# Fitting a nanobody to a sulfur relay protein

How does a binder grip a surface that is both greasy and charged? On this TusE/DsrC/DsvC family sulfur relay protein from Mailhella, lysines and an arginine lie among hydrophobic side chains and exposed backbone. Covering the nonpolar parts risks taking water away from polar groups that then need new partners.

Target sequence: MAEVSYEGKTFEVDEDGFLLRFDDWCPEWLDYVKESEGIAELSDDHKKVIDFLQDYYKKNGIAPMVRIMTKNTGYKLKDIYALFPSGPGKGACKMAGLPKPTGCV

Starting nanobody: EVQLVESGGGLVQPGGSLRLSCAASGRTSRINYMGWFRQAPGQEREFVALIDLDSDDPDYSDSAKGRFTISRDNAKNTVYLQMNSLKPEDTGVYFCAAINLDDNEDHYWGQGTQVTVSS

Folding the sequences together gives this model.
């Protein structure tokens, strides 16, 4: 367990910098990850992916596999990398406040 | 448990060509895509090219389109990036990546190979 401070707010994160509890997600977390990804402004396309990830996690209790993300958002893998330079896990899922994705069966 | 080894980088003059190779080993049967990303000093890693290992359909970044070609050799489990008409802005470390779509972890990375385009 570790902590990250951003603009006066402290977040508990895992060893890879993912938010420990989804319920701690807030606009400051979004701004923190946005800045670390080098994203100047979030587009509607960014928000579509983030909203999908959060809805999926609320319903299923786990982060979606990459195939589910691309299929349900309609974005190709290259588009996900264009939107989130660190990719679907360290970029998109982290920004959405999901815990670190793990390989599943 | 997938290992990626890049080769083929080097120093080349503007307008020149290089061919990068990436050999994959380990549990490669579950890999859906392989491709190339690059990172220039002081910049974030950026997408260059991906190839679908089932269909051989390539995807390219706007900066690579028309100059770079991604291909693979099924028998050697190797992916290639042919880079033509190289420009100084193509300078950076080129990383091979392998992606399993039925996993929600980050993809596998090689250690990178340096490409320098300078006169």
């Amino acid at each position: 367990m570790a902590e990250v401070s951003y603009e006066g707010k402290t977040f508990e994160v895992d060893e890879d910098g993912f938010l420990l509890r989804f319920d701690d997600w807030c606009p400051e977390w979004l701004d923190y990850v946005k800045e670390s990804e080098g994203i100047a402004e979030l587009s509607d396309d960014h928000k579509k992916v983030i909203d999908f990830l959060q809805d999926y996690y609320k319903k299923n209790g786990i982060a979606p596999m990459v195939r589910i993300m691309t299929k349900n958002t309609g974005y190709k893998l290259k588009d996900i990398y264009a939107l989130f330079p660190s990719g679907p896990g360290k970029g998109a899922c982290k920004m959405a406040g999901l815990p670190k994705p793990t390989g599943c069966v | 448990e997938v290992q990626l080894v890049e080769s083929g980088g080097g120093l080349v003059q503007p307008g020149g060509s290089l061919r990068l190779s990436c050999a994959a080993s380990g549990r490669t049967s579950r890999i859906n895509y392989m491709g190339w990303f690059r990172q220039a000093p002081g910049q974030e890693r950026e997408f260059v090219a991906l190839i679908d290992l089932d269909s051989d359909d390539p995807d390219y970044s706007d900066s690579a389109k028309g100059r770079f070609t991604i291909s693979r050799d099924n028998a050697k489990n190797t992916v290639y990036l042919q880079m033509n008409s190289l420009k100084p802005e193509d300078t950076g470390v080129y990383f091979c990546a392998a992606i399993n779509l039925d996993d929600n972890e980050d993809h596998y990375w090689g250690q990178g190979t340096q490409v320098t385009v300078s006169s």

All structures and binding outcomes here are predictions from modeled interfaces, not measurements. Residues are numbered sequentially along each chain, without an antibody scheme. Each variant changes the nanobody and is compared with the best design so far.

## 1. Leu50→Tyr

Leu50, in CDR2, rests against the target's Leu77 and Lys78. What would a polar ring do here?

Result: Predicted binding is about the same, so leucine stays. Tyrosine keeps both contacts and hydrogen-bonds to the Lys78 backbone, perhaps only replacing a bond to water.

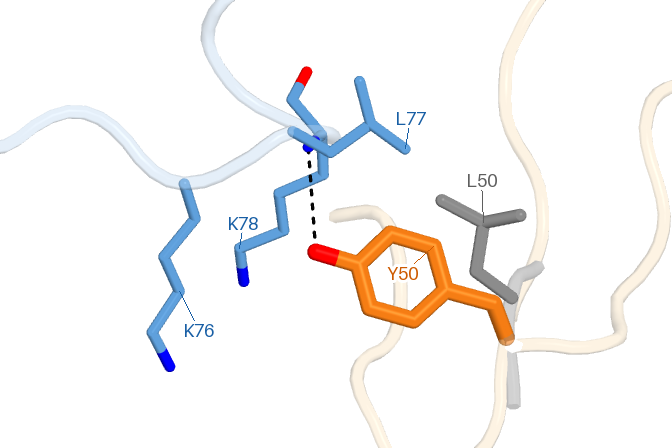
Leu50→Tyr near Lys76, Leu77 and Lys78, with the old side chain gray, the new one orange and target residues blue. The close-ups each come from a single predicted structure, whose polar contacts are dashed; only those that persist from model to model count as bonds in the text.

## 2. Leu101→Ile

In CDR3, Leu101 lies against the target's Val66 and Arg67, hydrogen-bonding backbone to backbone. Does moving its branch point matter?

Result: The change is predicted to leave binding much as it was, and is not kept. Isoleucine, equally greasy, preserves these contacts, though nearby Asp103 loses its backbone bond to target Val66.

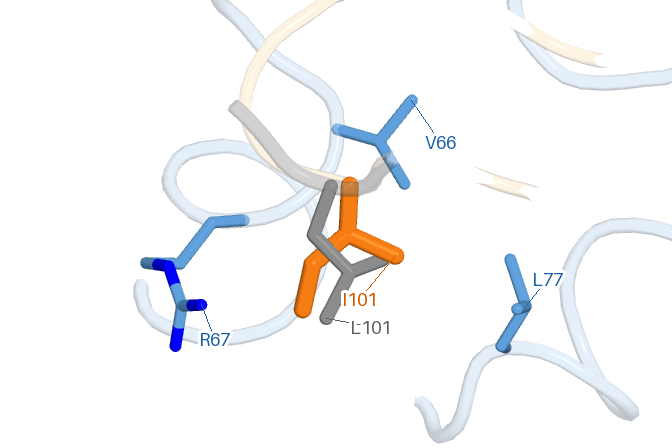
Leu101→Ile beside target Val66, Arg67 and Leu77.

## 3. Tyr33→Phe, Leu50→Phe, Leu101→Trp

Tyr33 in CDR1 and Leu50 both touch target Leu77, while Leu101 meets Val66 and Arg67. How do these aromatic replacements fare?

Result: The variant is predicted to impair binding severely and is dropped. No reliable pose emerges. Crowding is plausible, but no single change can be blamed.

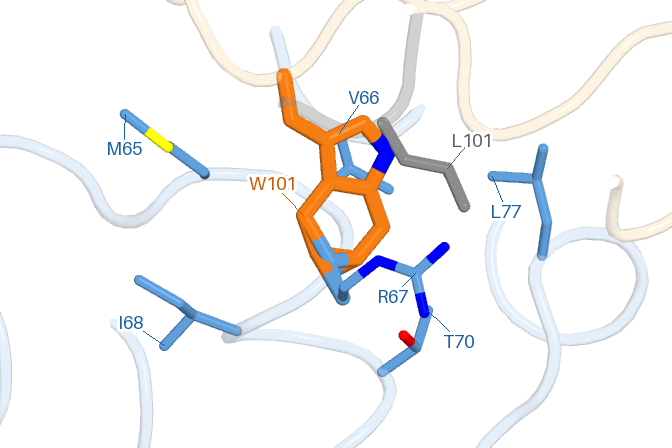
Leu101→Trp near target Val66, Arg67 and Leu77.

## 4. Asn32→Tyr, Ser55→Thr, His107→Gly

Asn32 in CDR1 grazes target Arg67, Ser55 in CDR2 has no lasting contact, and His107 in CDR3 packs against and hydrogen-bonds to target Tyr81. What follows from changing all three loops?

Result: This combination is predicted to diminish binding and is set aside. Without a dependable pose, the cause stays open.

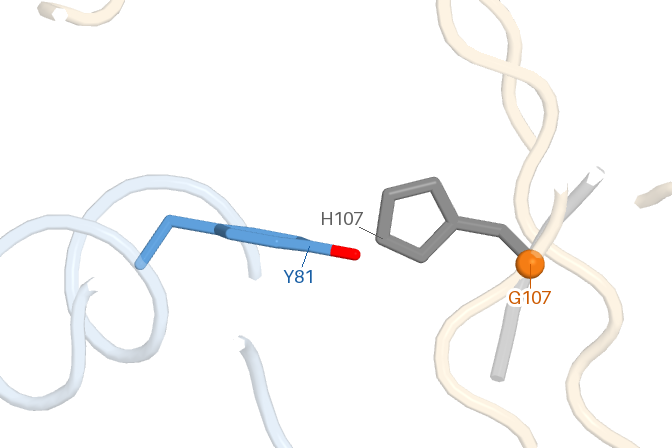
His107→Gly beside target Tyr81.

## 5. Leu101→Ile, Asn104→Thr, His107→Ser

Besides the contacts of Leu101 and His107, CDR3 uses Asn104 to hydrogen-bond to the target's Ala63 backbone and touch Met65 and Pro101. How does this reshaped loop do?

Result: It is predicted to improve binding, and all three changes carry forward. Ile101 now also reaches target Leu77, Thr104 nestles against Ala63, Pro64 and Pro101, and Ser107 lets go of Tyr81. Better nonpolar packing may explain the gain, though isoleucine alone made little difference.

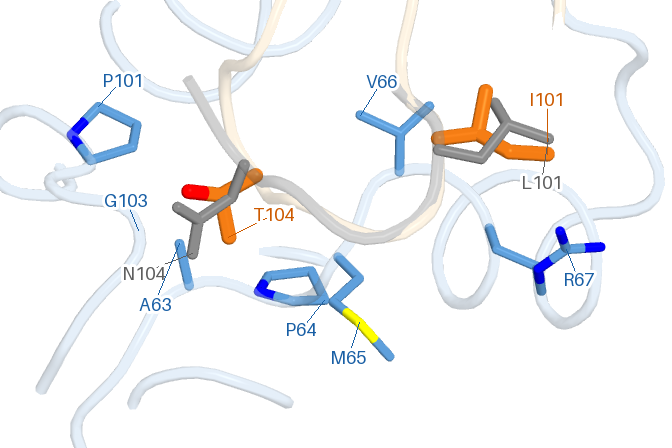
Asn104→Thr and Leu101→Ile near target Ala63, Pro64, Val66, Arg67 and Pro101.

## 6. Asn32→Tyr, Ile99→Met, Ile101→Arg

Asn32 brushes target Arg67. In CDR3, Ile99 touches target Leu77 and Tyr81, and Ile101 touches Val66, Arg67 and Leu77. Do longer side chains suit these places?

Result: The trio is predicted to diminish binding sharply and is discarded. The pose is uncertain. A positive charge beside target Arg67 is one suspect among the three changes.

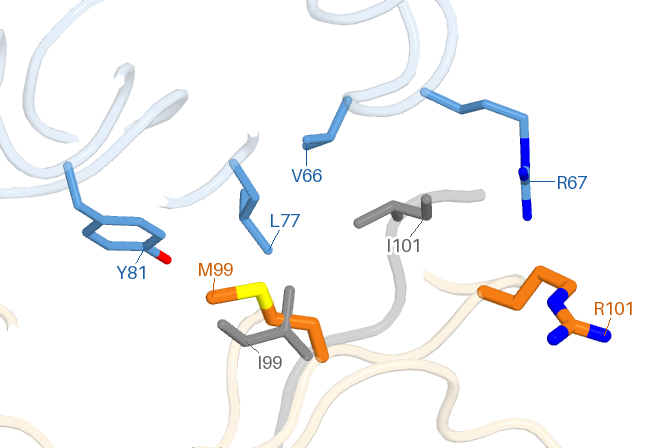
Ile101→Arg and Ile99→Met laid onto the earlier pose, near target Val66, Arg67, Leu77 and Tyr81.

## 7. Arg30→Ser, Asp102→Asn, Asp103→Gly

Arg30 in CDR1 has no regular partner. In CDR3, Asp102 forms a salt bridge with target Arg67, and Asp103 bonds to Val66 through its backbone. What happens without these three charges?

Result: Their removal is predicted to impair binding, so they stay. Gly103 retains the backbone bond, but Asn102 offers Arg67 only a hydrogen bond. The lost charge pairing may contribute.

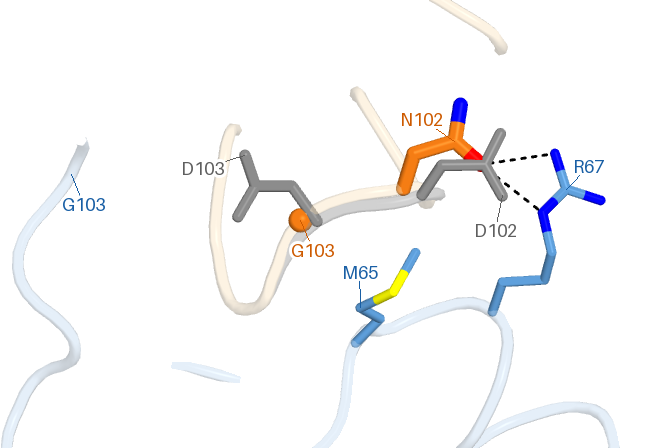
Asp103→Gly and Asp102→Asn near target Met65, Arg67 and Gly103.

## 8. Asp102→Arg

Asp102 still pairs with target Arg67. What if its charge is reversed?

Result: The reversal is predicted to diminish binding and is rejected. Arg102 hardly meets Arg67, the pose shifts, and Ile101 loses its backbone bond to that residue. Repulsion probably replaces attraction.

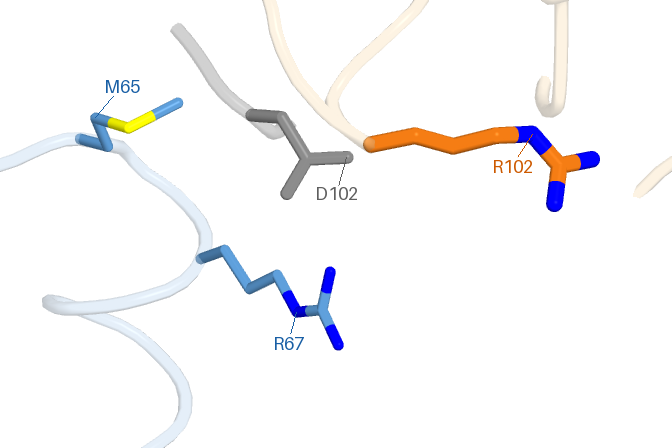
Asp102→Arg near target Met65 and Arg67.

## 9. Ile99→Thr

Ile99 sits against the target's Leu77 and Tyr81. How does another branched side chain compare?

Result: Threonine is predicted to impair binding greatly, so isoleucine remains. No trustworthy pose is found. Smaller and more polar, threonine likely covers this hydrophobic patch poorly.

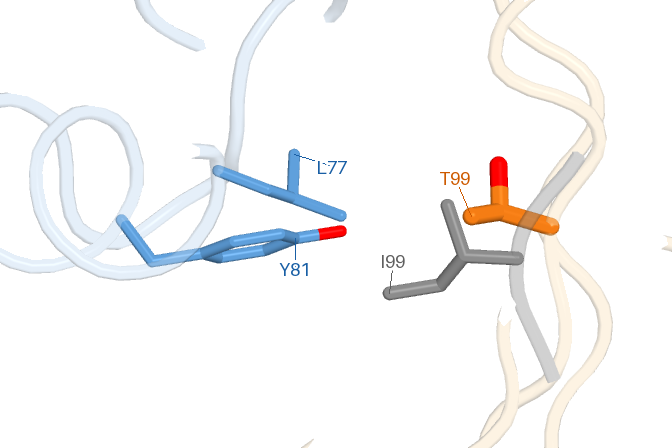
Ile99→Thr beside target Leu77 and Tyr81.

## 10. Leu50→Val, Asp102→Ser, Asp103→Tyr

Leu50 contacts target Leu77 and Lys78, while the two aspartates engage Arg67 and the Val66 backbone. What comes of shrinking two side chains and enlarging the third?

Result: The set is predicted to diminish binding steeply and goes no further. The model settles on no clear pose. Serine cannot form the salt bridge, but the other changes could matter as much.

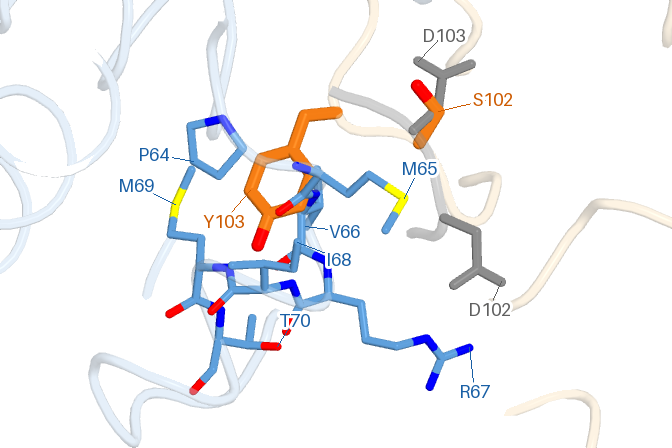
Asp103→Tyr and Asp102→Ser laid onto the earlier pose, near target Met65, Val66 and Arg67.

## 11. Tyr33→Ser

Tyr33 leans on target Leu77. What happens with a hydroxyl but no ring?

Result: Serine is predicted to impair binding, and tyrosine stays. Ser33 scarcely reaches Leu77, and Ile101 loses its contact there too, suggesting that the ring supports a shared hydrophobic cluster.

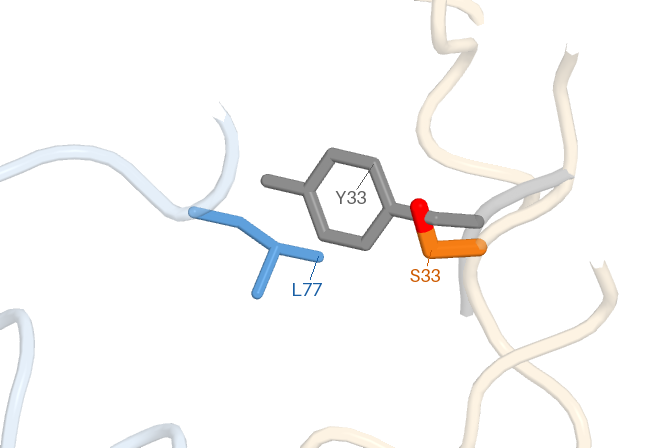
Tyr33→Ser beside target Leu77.

## 12. Tyr33→Glu

The same ring covers target Leu77, with basic residues close by. How would an acid fare?

Result: Glutamate is predicted to diminish binding drastically and is not adopted. No pose is convincing. A charge against leucine probably adds a desolvation cost to the loss of the ring.

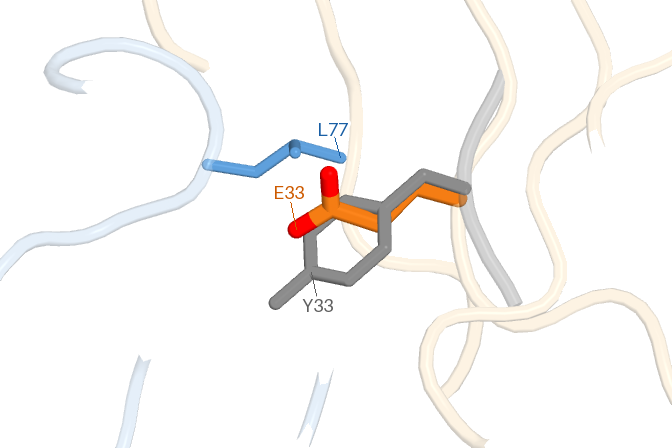
Tyr33→Glu beside target Leu77.

## 13. Leu50→Phe

Leu50 still touches target Leu77 and Lys78. What does phenylalanine do on its own?

Result: Binding is predicted to hold roughly steady, so leucine is retained. Phe50 keeps both contacts and adds target Tyr81. The position seems to tolerate rings without rewarding them.

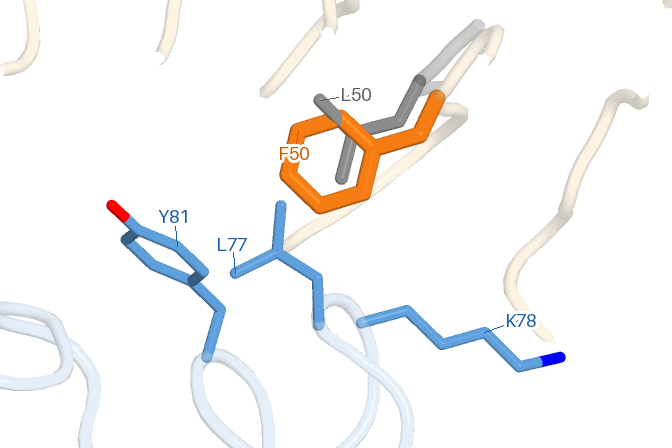
Leu50→Phe near target Leu77, Lys78 and Tyr81.

## 14. Glu105→Asp

Glu105, in CDR3, hydrogen-bonds to the backbone of target Gly89 and Lys90. What does a shorter acid do?

Result: Aspartate is predicted to boost binding and joins the best design so far. It packs against Gly89 without those bonds, while framework Trp109 gains contact with target Tyr81. The contacts offer no clear explanation, though a shorter side chain may be easier to hold still.

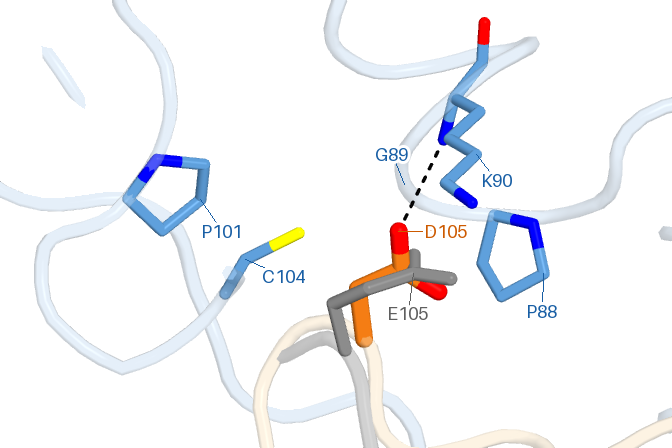
Glu105→Asp near target Pro88, Gly89 and Lys90.

## 15. Asp106→Pro

Asp106 in CDR3 initially paired with target Lys90 but now lacks a steady partner. How does proline affect the loop?

Result: This change is predicted to improve binding and is kept. Pro106 only skims target Tyr81, yet the pose moves. Asn32, Tyr33 and Phe47 gain packing on target Arg67, Val66 and Tyr81, respectively, while Leu50 and Asp59 lose contacts with Lys78, and Ile99 leaves Leu77. Proline may stiffen CDR3 in a favorable shape.

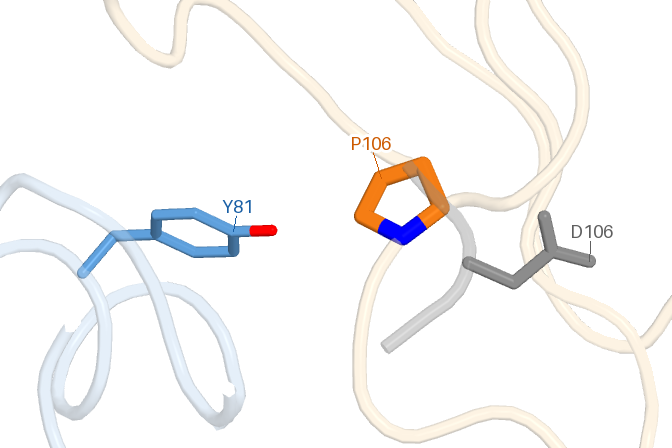
Asp106→Pro near target Tyr81.

## 16. Ser55→Thr

Ser55 makes no consistent target contact. Does an extra methyl group register?

Result: Predicted binding barely moves, and serine stays. Thr55 also lies clear of the target, which likely explains the indifference.

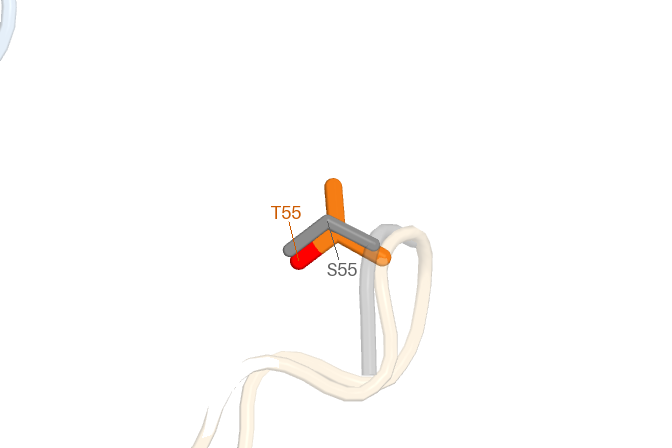
Ser55→Thr, with no target residue close enough to draw.

## 17. Asn32→Tyr, Met34→Val, Asp103→Gly

Asn32 now packs against target Arg67 and shares a backbone hydrogen bond with it. Met34 in CDR1 has no stable target contact, and Asp103 bonds to the Val66 backbone. How do these changes combine?

Result: Together they are predicted to impair binding, and none is kept. Tyr32 retains the packing but loses the hydrogen bond, while Gly103 keeps its own. That loss, altered loop support or added flexibility could each contribute.

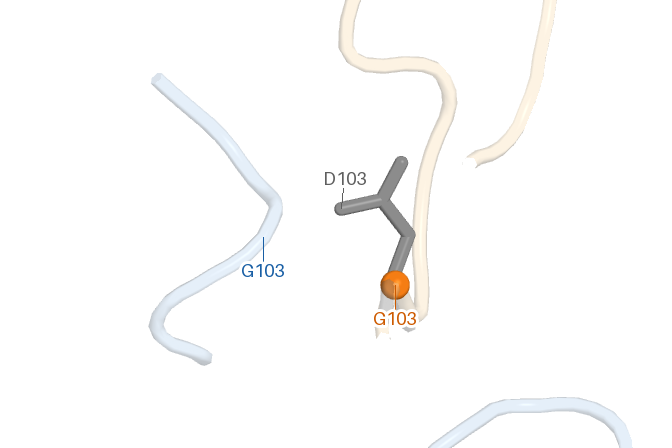
Asp103→Gly near the target's Gly103.

## 18. Asp56→Gly

Asp56 in CDR2 has no steady hold on the target. What does removing its side chain do?

Result: The variant is predicted to leave binding essentially unchanged and is passed over. Gly56 stays out of contact. Asp57 loses a salt bridge to target Lys76 and Asp59 a bond to the Leu77 backbone, perhaps offset by new packing from Tyr33 and Asp103.

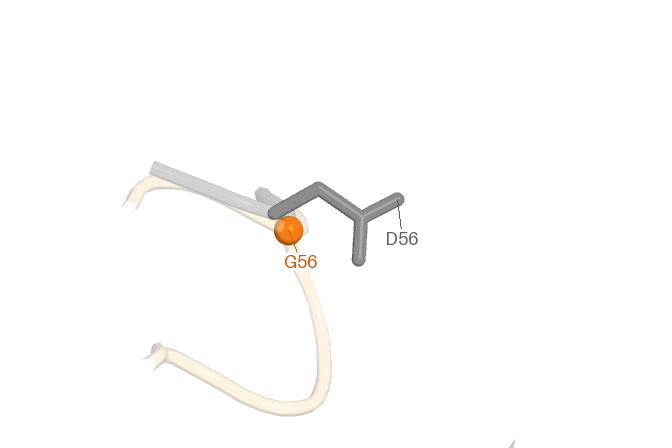
Asp56→Gly, with no target residue within drawing range.

## 19. Asn100→Glu

Asn100 in CDR3 also lacks a regular target partner. Does an added negative charge matter?

Result: Binding is predicted to stay about level, so asparagine remains. Glu100 finds no partner either, suggesting that an unpaired charge adds little.

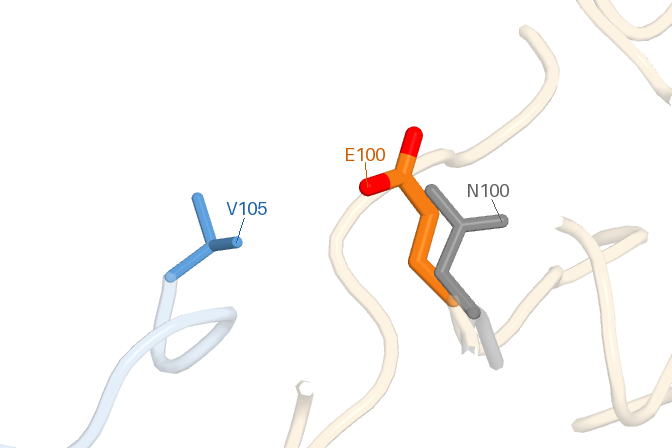
Asn100→Glu near target Val105.

## What this target wants from a binder

The best design overall is variant 15, predicted to bind far better than the start, with a confidently modeled interface. It carries Leu101→Ile, Asn104→Thr, His107→Ser, Glu105→Asp and Asp106→Pro.

Final nanobody: EVQLVESGGGLVQPGGSLRLSCAASGRTSRINYMGWFRQAPGQEREFVALIDLDSDDPDYSDSAKGRFTISRDNAKNTVYLQMNSLKPEDTGVYFCAAINIDDTDPSYWGQGTQVTVSS

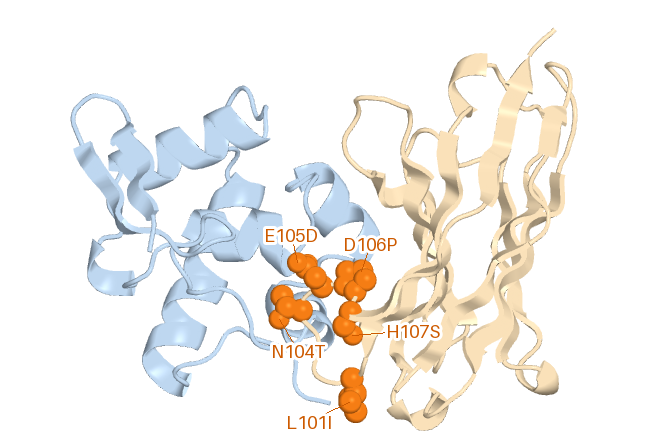
The final complex, with the target pale blue, the binder pale orange and changed side chains as orange spheres.

The predictions favor hydrophobic cover for the target's Val66, Leu77 and Tyr81, supplied by Tyr33, Leu50 and framework Phe37 and Phe47. Position 33 does best with its ring, while position 50 accepts leucine, phenylalanine or tyrosine.

Around that patch, they favor acids facing basic residues. In the final model, Asp52 and Asp54 pair with target Arg67, which Asn32 also contacts, and Asp57 and Asp59 pair with target Lys76.

In CDR3, they favor compact side chains that meet the target's backbone. Asp103 bonds to Val66, Thr104 to Pro64, and Asp105, in the final pose, to Gly89 and Lys90, with Pro106 probably steadying the loop. Isoleucine at 99 and aspartate at 102 mattered in the earlier pose, although neither is a main contact in the final one.

The predictions disfavor small polar or charged replacements at 33, threonine at 99 and positive charge facing target Arg67. Tyrosine at 32 and glycine at 103 appear only in poorer variants, but neither was tested alone.